The target was the lipoprotein ABC superfamily ATP binding cassette transporter, ABC protein, from Cutibacterium.

Target sequence: MGMVFQHHGLVPDFTARENIELVLRAREIKNSAAIAMGALEEVGVAELADRRPAEMSGGQAQRVGIARAIAGGHRIVLADEPTGQLDRANTDMIFKVLRHIVTDGADRAVLLSSHDPRACDYVDRVLDMEDGVLEEV

Starting antibody Fv, numbered sequentially along each chain: VH: QLQLQESGPGLVKPSETLTLTCTVSGGYDENNYYTDVWIRQPPGKGLEWIGHIKQDGRIYYNPSLKSRVTVSVDTSKNQFSLKLNSVAATDTALYYCARKEVSEEGAESDIWGQGTLVTVSS VL: QSALTQPASVSGSPGQSITISCTGTSSDIGYLDYVSWYQQHPGKAPELMIYKDSTRASGVSDRFSGSKSGNTASLTISGLQAEDEADYYCSSRGDSHRIVFGGGTKLTVL

Co-folded model of the target and the binder:
Amino acid sequence: MGMVFQHHGLVPDFTARENIELVLRAREIKNSAAIAMGALEEVGVAELADRRPAEMSGGQAQRVGIARAIAGGHRIVLADEPTGQLDRANTDMIFKVLRHIVTDGADRAVLLSSHDPRACDYVDRVLDMEDGVLEEV
Amino acid sequence: QLQLQESGPGLVKPSETLTLTCTVSGGYDENNYYTDVWIRQPPGKGLEWIGHIKQDGRIYYNPSLKSRVTVSVDTSKNQFSLKLNSVAATDTALYYCARKEVSEEGAESDIWGQGTLVTVSS
Amino acid sequence: QSALTQPASVSGSPGQSITISCTGTSSDIGYLDYVSWYQQHPGKAPELMIYKDSTRASGVSDRFSGSKSGNTASLTISGLQAEDEADYYCSSRGDSHRIVFGGGTKLTVL
């Protein structure tokens, strides 16, 4: 299960590529360097591979976090307020990226939590939570 | 230096299956991420993407061809292949294979084969 | 399908600058969807000239430059030379990992 956090959660001393390779190596996945670069390319930040989180915008760091979540072959990705720290343009970018990773082979699902009403434009289903109970809208 | 070479029949009859193979030879940088692509170009016309295989095994097809096309890879032979079923005259084209690479620094490069002409005619 | 619209032809004299446009929808050429440019001489395979909107591929002359504004990408060739006479294609990544090509532009050097 892959996780995307409101605060990207990247290891500050590691580059974008190293953040992804760390997860891949912990799972003993072969070709971790190539898979990490492929994940960064998929979310449009391959040129940031050698940069640390402090050298990125919040939106760029979030895309690296998404790349990390998908690189391990996870079929379910949980995204908890992934745009909560982002401006409007970066918020739309992140929702587009999350939609993209679901449509690339039909083998993934994203469960997204968000206070931003624009999220509804990018998802297949919307659920309202009230008192711990989900109801489809 | 990486080289790609298409191989397969130059003439195919209507309703039959076209099979092409791309052989990848020469050195490669194992740190680069690559995507292997089939493109075609009807005589005097523009470029049309057919489908591609990413290094991580994901495969994508042009929606207009998806019902008839299969792309596959044989890593032990350094080859990837195209199969197009039920060909018609409109499938007559110059067929290219290509490899798109992304370096560790994000630099992109393309390596294309020379192309092979396939004519569909009875 | 030509989701990216290019002029069918452009022409220029040696030494001039010319620009080839490439226009798509926001889903085909938006801020996430980088544009590449290919040059194709007669009888030859296409060659990558520009990627990521404005980055020159290795070995490509600085006379070639790319830009993008909104849903329109542009390839500019300065100091036009006879060997620049070729077909030029823009390309982008569409949704669902599609690769999209423009219809192509024939450049004639007069």

All structures and binding outcomes here were predicted by computation, with no measurements behind them.

## Variant 1: Gly106His and Leu32Trp

Heavy-chain Gly106His was paired with light-chain Leu32Trp. The glycine had grazed target Ala46 and Glu47, while the leucine had rested on target Met93. The variant scored below the starting design, which remained the baseline. Neither new side chain could be placed reliably. Added bulk may have crowded the interface at either site.

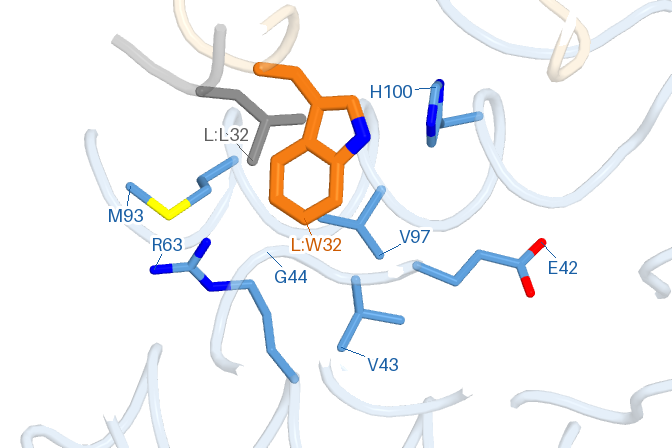
Light-chain Leu32Trp, with the old side chain gray, the new one orange, and target residues including Arg63, Met93 and Val97 blue. Throughout, dashed lines are the polar contacts of just the one model drawn; the text follows the consensus of the predictions, so the two can differ.

## Variant 2: Tyr33Ser

Heavy-chain Tyr33Ser replaced a ring that lay against Met37 and Gly38 in a target helix. The mutation was predicted to weaken binding and was dropped. The serine's position was uncertain, but it was probably too small to cover the flat surface that a helical glycine leaves exposed.

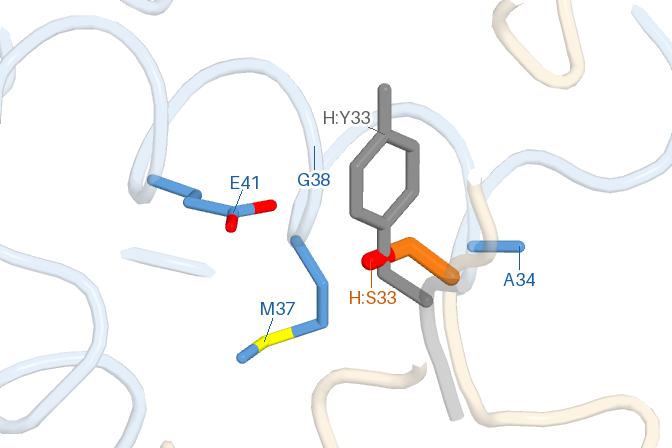
Heavy-chain Tyr33Ser with target Ala34, Met37, Gly38 and Glu41.

## Variant 3: Glu105Ser

Heavy-chain Glu105Ser changed a CDR-H3 glutamate that sat near target Asp50. The predicted effect was positive, and this variant became the baseline. Serine only brushed target Glu47, but heavy-chain Glu104 now packed against target Arg17, and light-chain His97 hydrogen-bonded to target Glu42. Removing repulsion between two carboxylates probably let the surrounding loops settle.

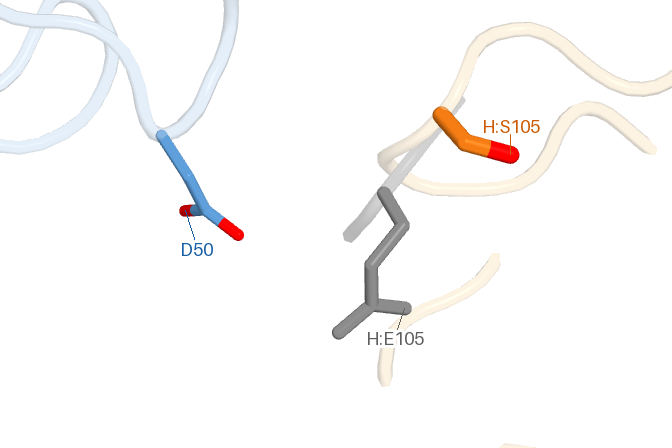
Heavy-chain Glu105Ser beside target Asp50.

## Variant 4: Ser105Arg and Tyr31Val

Heavy-chain Ser105Arg came with light-chain Tyr31Val. The serine had skimmed target Glu47; the tyrosine had packed against target Val97 and His100 and hydrogen-bonded to the backbone of target Glu42. Together the mutations were expected to hurt, and neither was kept. Arginine also made only glancing contact with Glu47, while valine lay against target Met93. Losing the ring was a plausible cause, although the arginine could have contributed.

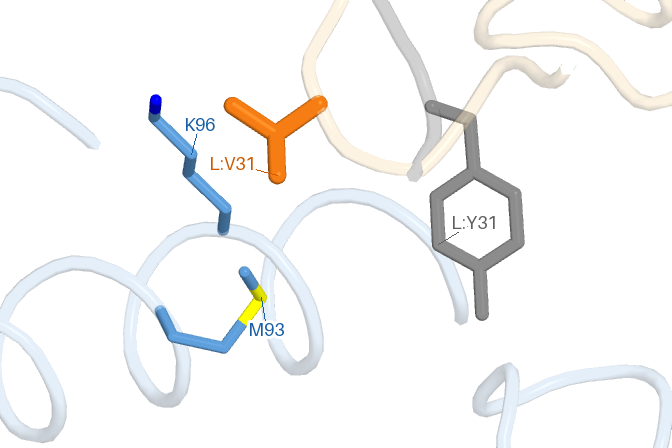
Light-chain Tyr31Val with target Met93 and Lys96, the old binder overlaid on the new pose.

## Variant 5: Glu104Lys

Heavy-chain Glu104Lys reversed a charge in CDR-H3. The glutamate had formed a salt bridge with target Arg17 while lying close to target Asp50. The mutation was predicted to be neutral, so the baseline stood. Lysine now faced the like charge of Arg17. With both signs nearby on the target, either charge may have been a compromise.

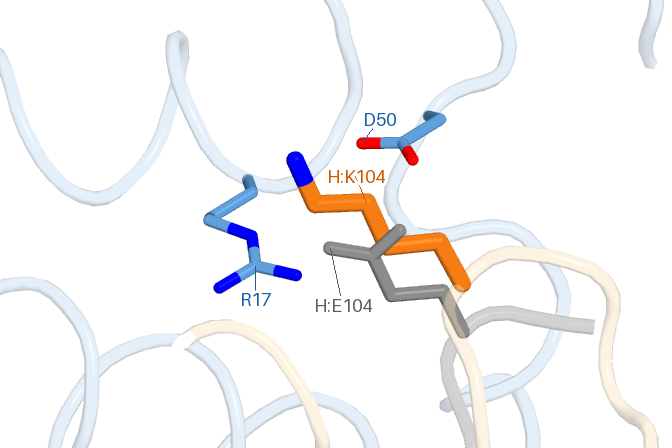
Heavy-chain Glu104Lys with target Arg17 and Asp50.

## Variant 6: Tyr31His

Light-chain Tyr31His exchanged the CDR-L1 ring that contacted target Val97, His100 and the Glu42 backbone. This variant scored far below the baseline and was discarded. No dependable placement emerged for histidine. Its smaller, more polar ring was probably a poor substitute for tyrosine's broad packing surface.

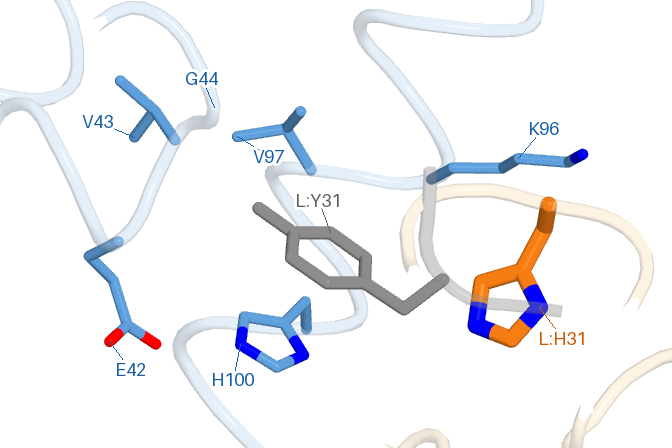
Light-chain Tyr31His overlaid on the baseline pose, with target residues including Glu42, Val97 and His100.

## Variant 7: Tyr31Thr and Arg93Gln

Light-chain Tyr31Thr replaced the same tyrosine, and light-chain Arg93Gln replaced a CDR-L3 arginine salt-bridged to target Glu41. The pair was predicted to be strongly deleterious and was not retained. Neither residue had a well-defined position. Threonine lacks the ring and glutamine the charge, so either loss, or both, could have been responsible.

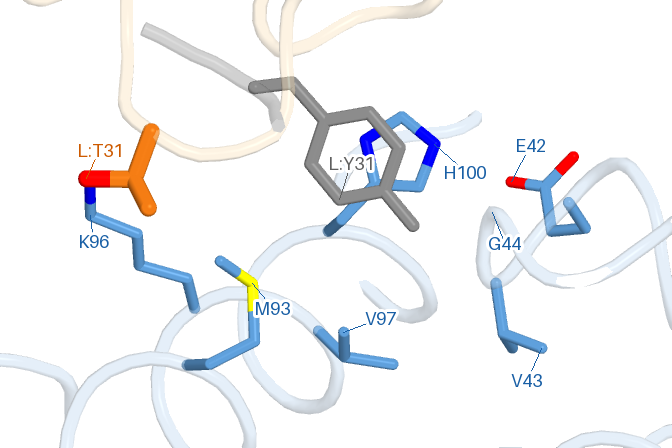
Light-chain Tyr31Thr overlaid on the baseline pose, with target residues including Lys96, Val97 and His100.

## Variant 8: Gly30Val

Light-chain Gly30Val added a branched side chain where CDR-L1 had scarcely reached target Lys96. Binding was predicted to weaken sharply, so glycine stayed. The valine could not be located with confidence, and so faint an original contact did not explain the result. The loop may have needed a backbone shape that glycine adopts easily and valine resists.

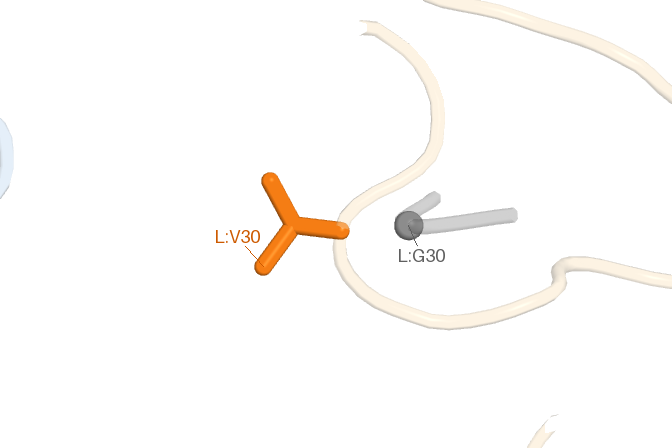
Light-chain Gly30Val, with no target residue near enough to draw.

## Variant 9: Arg58Tyr

Heavy-chain Arg58Tyr altered a CDR-H2 residue that formed a salt bridge with target Glu42 and a hydrogen bond to the backbone of target Gly38. The predicted effect was strongly negative, and the baseline was unchanged. Tyrosine's placement was unresolved. A neutral, rigid ring presumably could not replace a flexible cation beside this acidic surface.

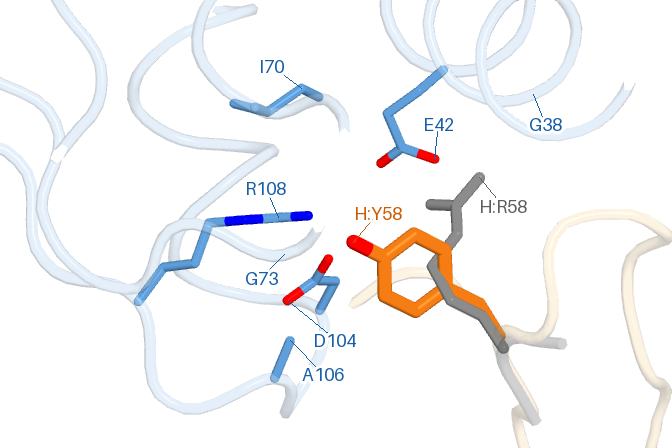
Heavy-chain Arg58Tyr overlaid on the baseline pose, with target residues including Gly38, Glu42 and Asp104.

## Variant 10: Gly94Thr

Light-chain Gly94Thr changed a CDR-L3 residue with no consistent target contact. The variant scored above the baseline and replaced it. Threonine only grazed target His100, but light-chain Tyr31 and Leu32 gained packing against target Lys96 and Val97, respectively. Other contacts disappeared, including hydrogen bonds from light-chain Tyr31 and His97 to target Glu42. This mixed exchange offered no clear explanation, though threonine may have steadied the loop.

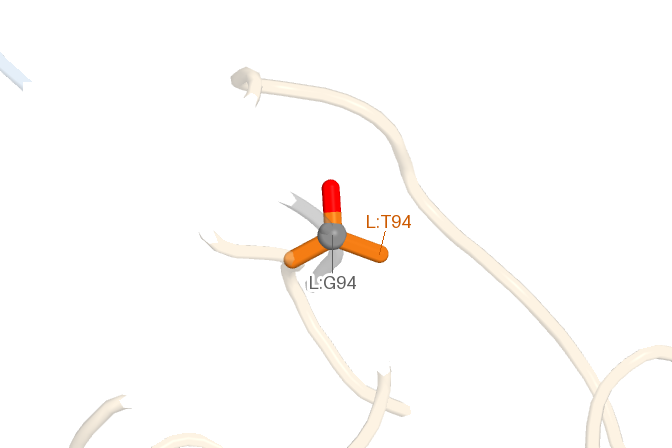
Light-chain Gly94Thr, with no target residue within drawing range.

## Variant 11: Tyr60Leu

Heavy-chain Tyr60Leu replaced a CDR-H2 ring resting on target loop residues Asp104 and Gly105. It was predicted to strengthen binding and was carried forward. Leucine touched that loop only lightly, whereas heavy-chain Arg58 gained packing against target Gly105 and Ala106. The smaller side chain may have given its neighbor room to approach.

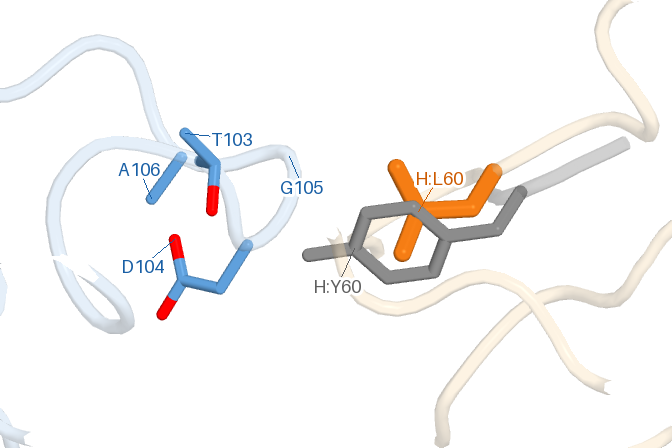
Heavy-chain Tyr60Leu with target Thr103, Asp104, Gly105 and Ala106.

## Variant 12: Tyr31Phe and Asp53Val

Light-chain Tyr31Phe was combined with light-chain Asp53Val. The tyrosine by then lay against target Lys96 and His100, while the CDR-L2 aspartate had no lasting target contact. The pair was predicted to be beneficial, and both entered the baseline. Phenylalanine preserved the ring's contacts, and valine found no steady partner. Light-chain Leu32 also reached target Arg63, and light-chain Arg93 hydrogen-bonded to the backbone of target Glu42. The tyrosine hydroxyl appeared dispensable, but neither mutation could be credited alone.

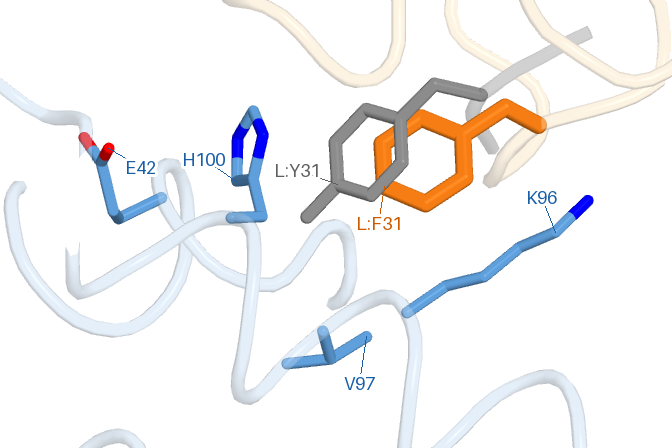
Light-chain Tyr31Phe with target Glu42, Lys96, Val97 and His100.

## Variant 13: His97Leu

Light-chain His97Leu changed a CDR-L3 histidine that both packed against and hydrogen-bonded to target His100, Thr103 and Asp104. The mutation was expected to hurt badly and was set aside. Leucine kept packing with His100 and Asp104 but made none of the hydrogen bonds. Heavy-chain Lys54 also lost its salt bridge to target Glu42. Histidine's polar ring probably anchored this region in a way that hydrophobic bulk could not.

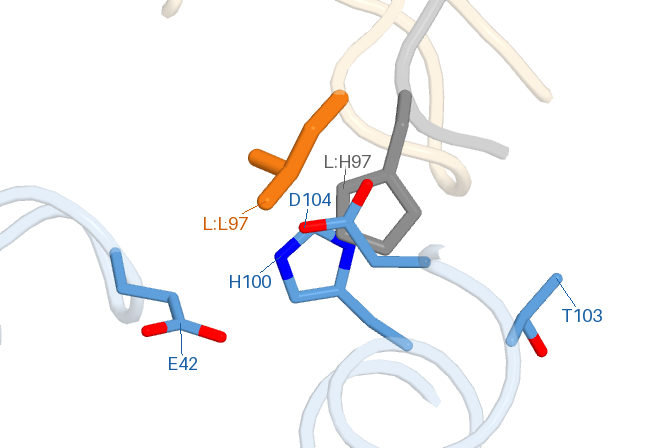
Light-chain His97Leu with target Glu42, His100, Thr103 and Asp104.

## Variant 14: Glu104Tyr

Heavy-chain Glu104Tyr replaced a glutamate that now leaned on target Arg17 and hydrogen-bonded to it through its own backbone. The variant scored about level with the baseline and was not adopted. Tyrosine kept those contacts, adding a hydrogen bond to Arg17 and packing against target Ala33. Light-chain Arg93, however, lost its bond to the target Glu42 backbone, so gains and losses may have cancelled.

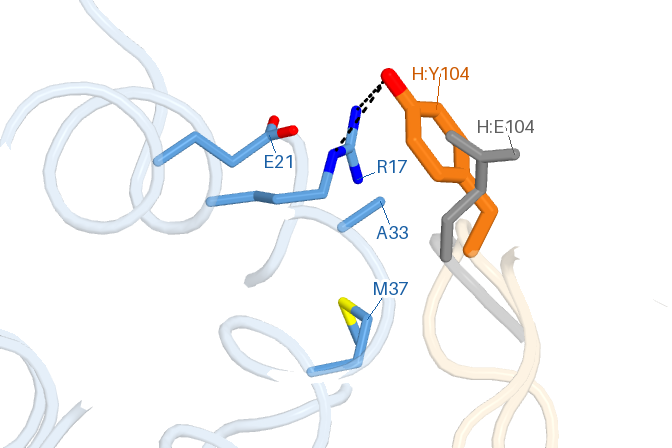
Heavy-chain Glu104Tyr with target Arg17, Glu21, Ala33 and Met37.

## Variant 15: Glu30Tyr

Heavy-chain Glu30Tyr altered a CDR-H1 residue in marginal contact with target Ala34. The predicted effect was negligible, and glutamate remained. Tyrosine made the same faint contact, suggesting that this position was too peripheral for the swap to matter.

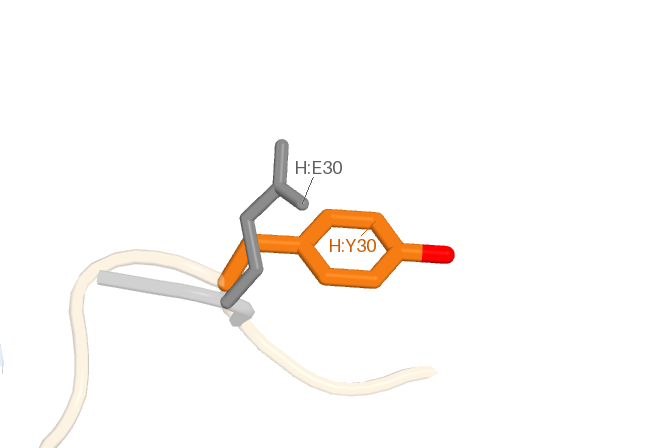
Heavy-chain Glu30Tyr, with no target residue close enough to show.

## Variant 16: Arg58Phe

Heavy-chain Arg58Phe replaced an arginine that now bridged to target Glu42 and Asp104 and lay along target Gly105 and Ala106, near target Arg108. The mutation was predicted to be deleterious and was dropped. Phenylalanine retained only the packing against Ala106. As with tyrosine, losing the positive charge was the likely cost, apparently outweighing any relief of repulsion from Arg108.

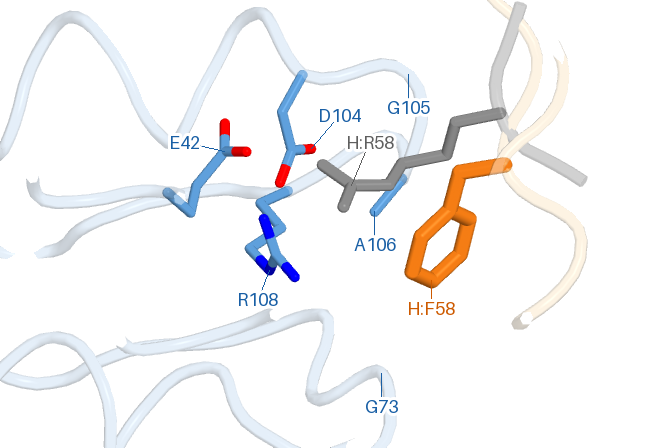
Heavy-chain Arg58Phe with target residues including Glu42, Asp104, Ala106 and Arg108.

## Variant 17: Leu32Ile

Light-chain Leu32Ile moved the branch point of a side chain nestled against target Arg63, Met93 and Val97. The variant scored below the baseline and was not kept. Isoleucine contacted target Gly44 instead, and light-chain Tyr34 and Lys52 lost hydrogen bonds to the target backbone. Branching nearer the main chain probably spoiled the fit despite an unchanged volume.

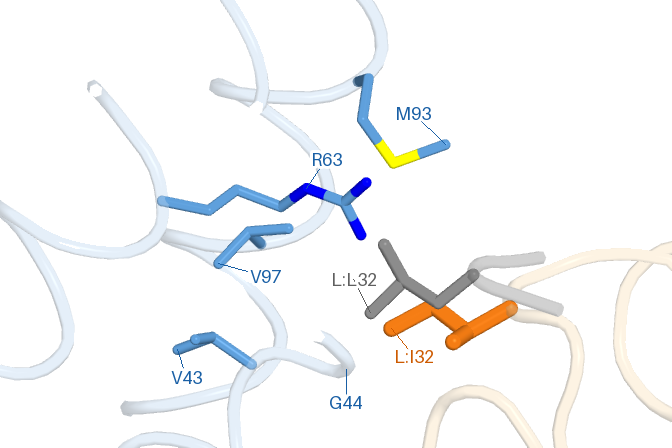
Light-chain Leu32Ile with target Val43, Gly44, Arg63, Met93 and Val97.

## What the predictions favored

Variant 12 was the best overall, scoring far above the start with a confidently modelled interface. It carried heavy-chain Tyr60Leu and Glu105Ser, and light-chain Tyr31Phe, Asp53Val and Gly94Thr.

Final sequence: VH: QLQLQESGPGLVKPSETLTLTCTVSGGYDENNYYTDVWIRQPPGKGLEWIGHIKQDGRILYNPSLKSRVTVSVDTSKNQFSLKLNSVAATDTALYYCARKEVSESGAESDIWGQGTLVTVSS VL: QSALTQPASVSGSPGQSITISCTGTSSDIGFLDYVSWYQQHPGKAPELMIYKVSTRASGVSDRFSGSKSGNTASLTISGLQAEDEADYYCSSRTDSHRIVFGGGTKLTVL

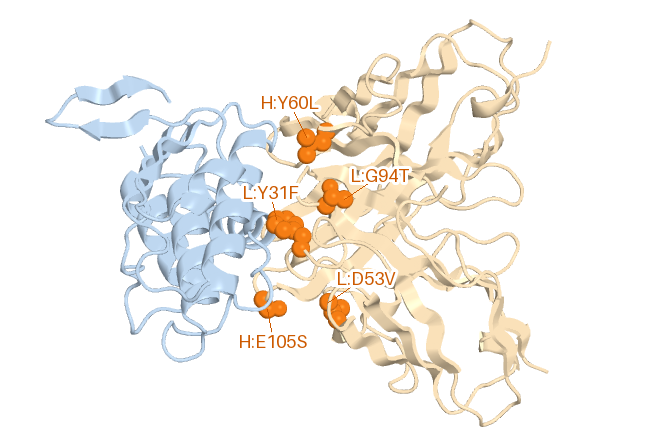
The final complex, with the target pale blue, the binder pale orange and side chains differing from the start as orange spheres.

On the heavy chain, the predictions favored a ring at 33 over target Met37 and Gly38, and arginine at 58 beside target Glu42 and Asp104. They preferred leucine to tyrosine at 60, and neutral serine to glutamate at 105. Heavy-chain positions 30 and 104 tolerated the substitutions tried.

On the light chain, they favored phenylalanine or tyrosine at 31 and leucine at 32 against the target helix bearing Met93 to His100, along with a hydrogen-bonding histidine at 97. Glycine at 30 and threonine at 94 were preferred, perhaps for loop shape. Light-chain Arg93 paired with target Glu41 but was never mutated alone.

The predictions argued against trading heavy-chain Arg58 or light-chain His97 for hydrophobic bulk, shrinking the packing rings, placing an acid at heavy-chain 105 near target Asp50, or putting beta-branched residues at light-chain 30 and 32.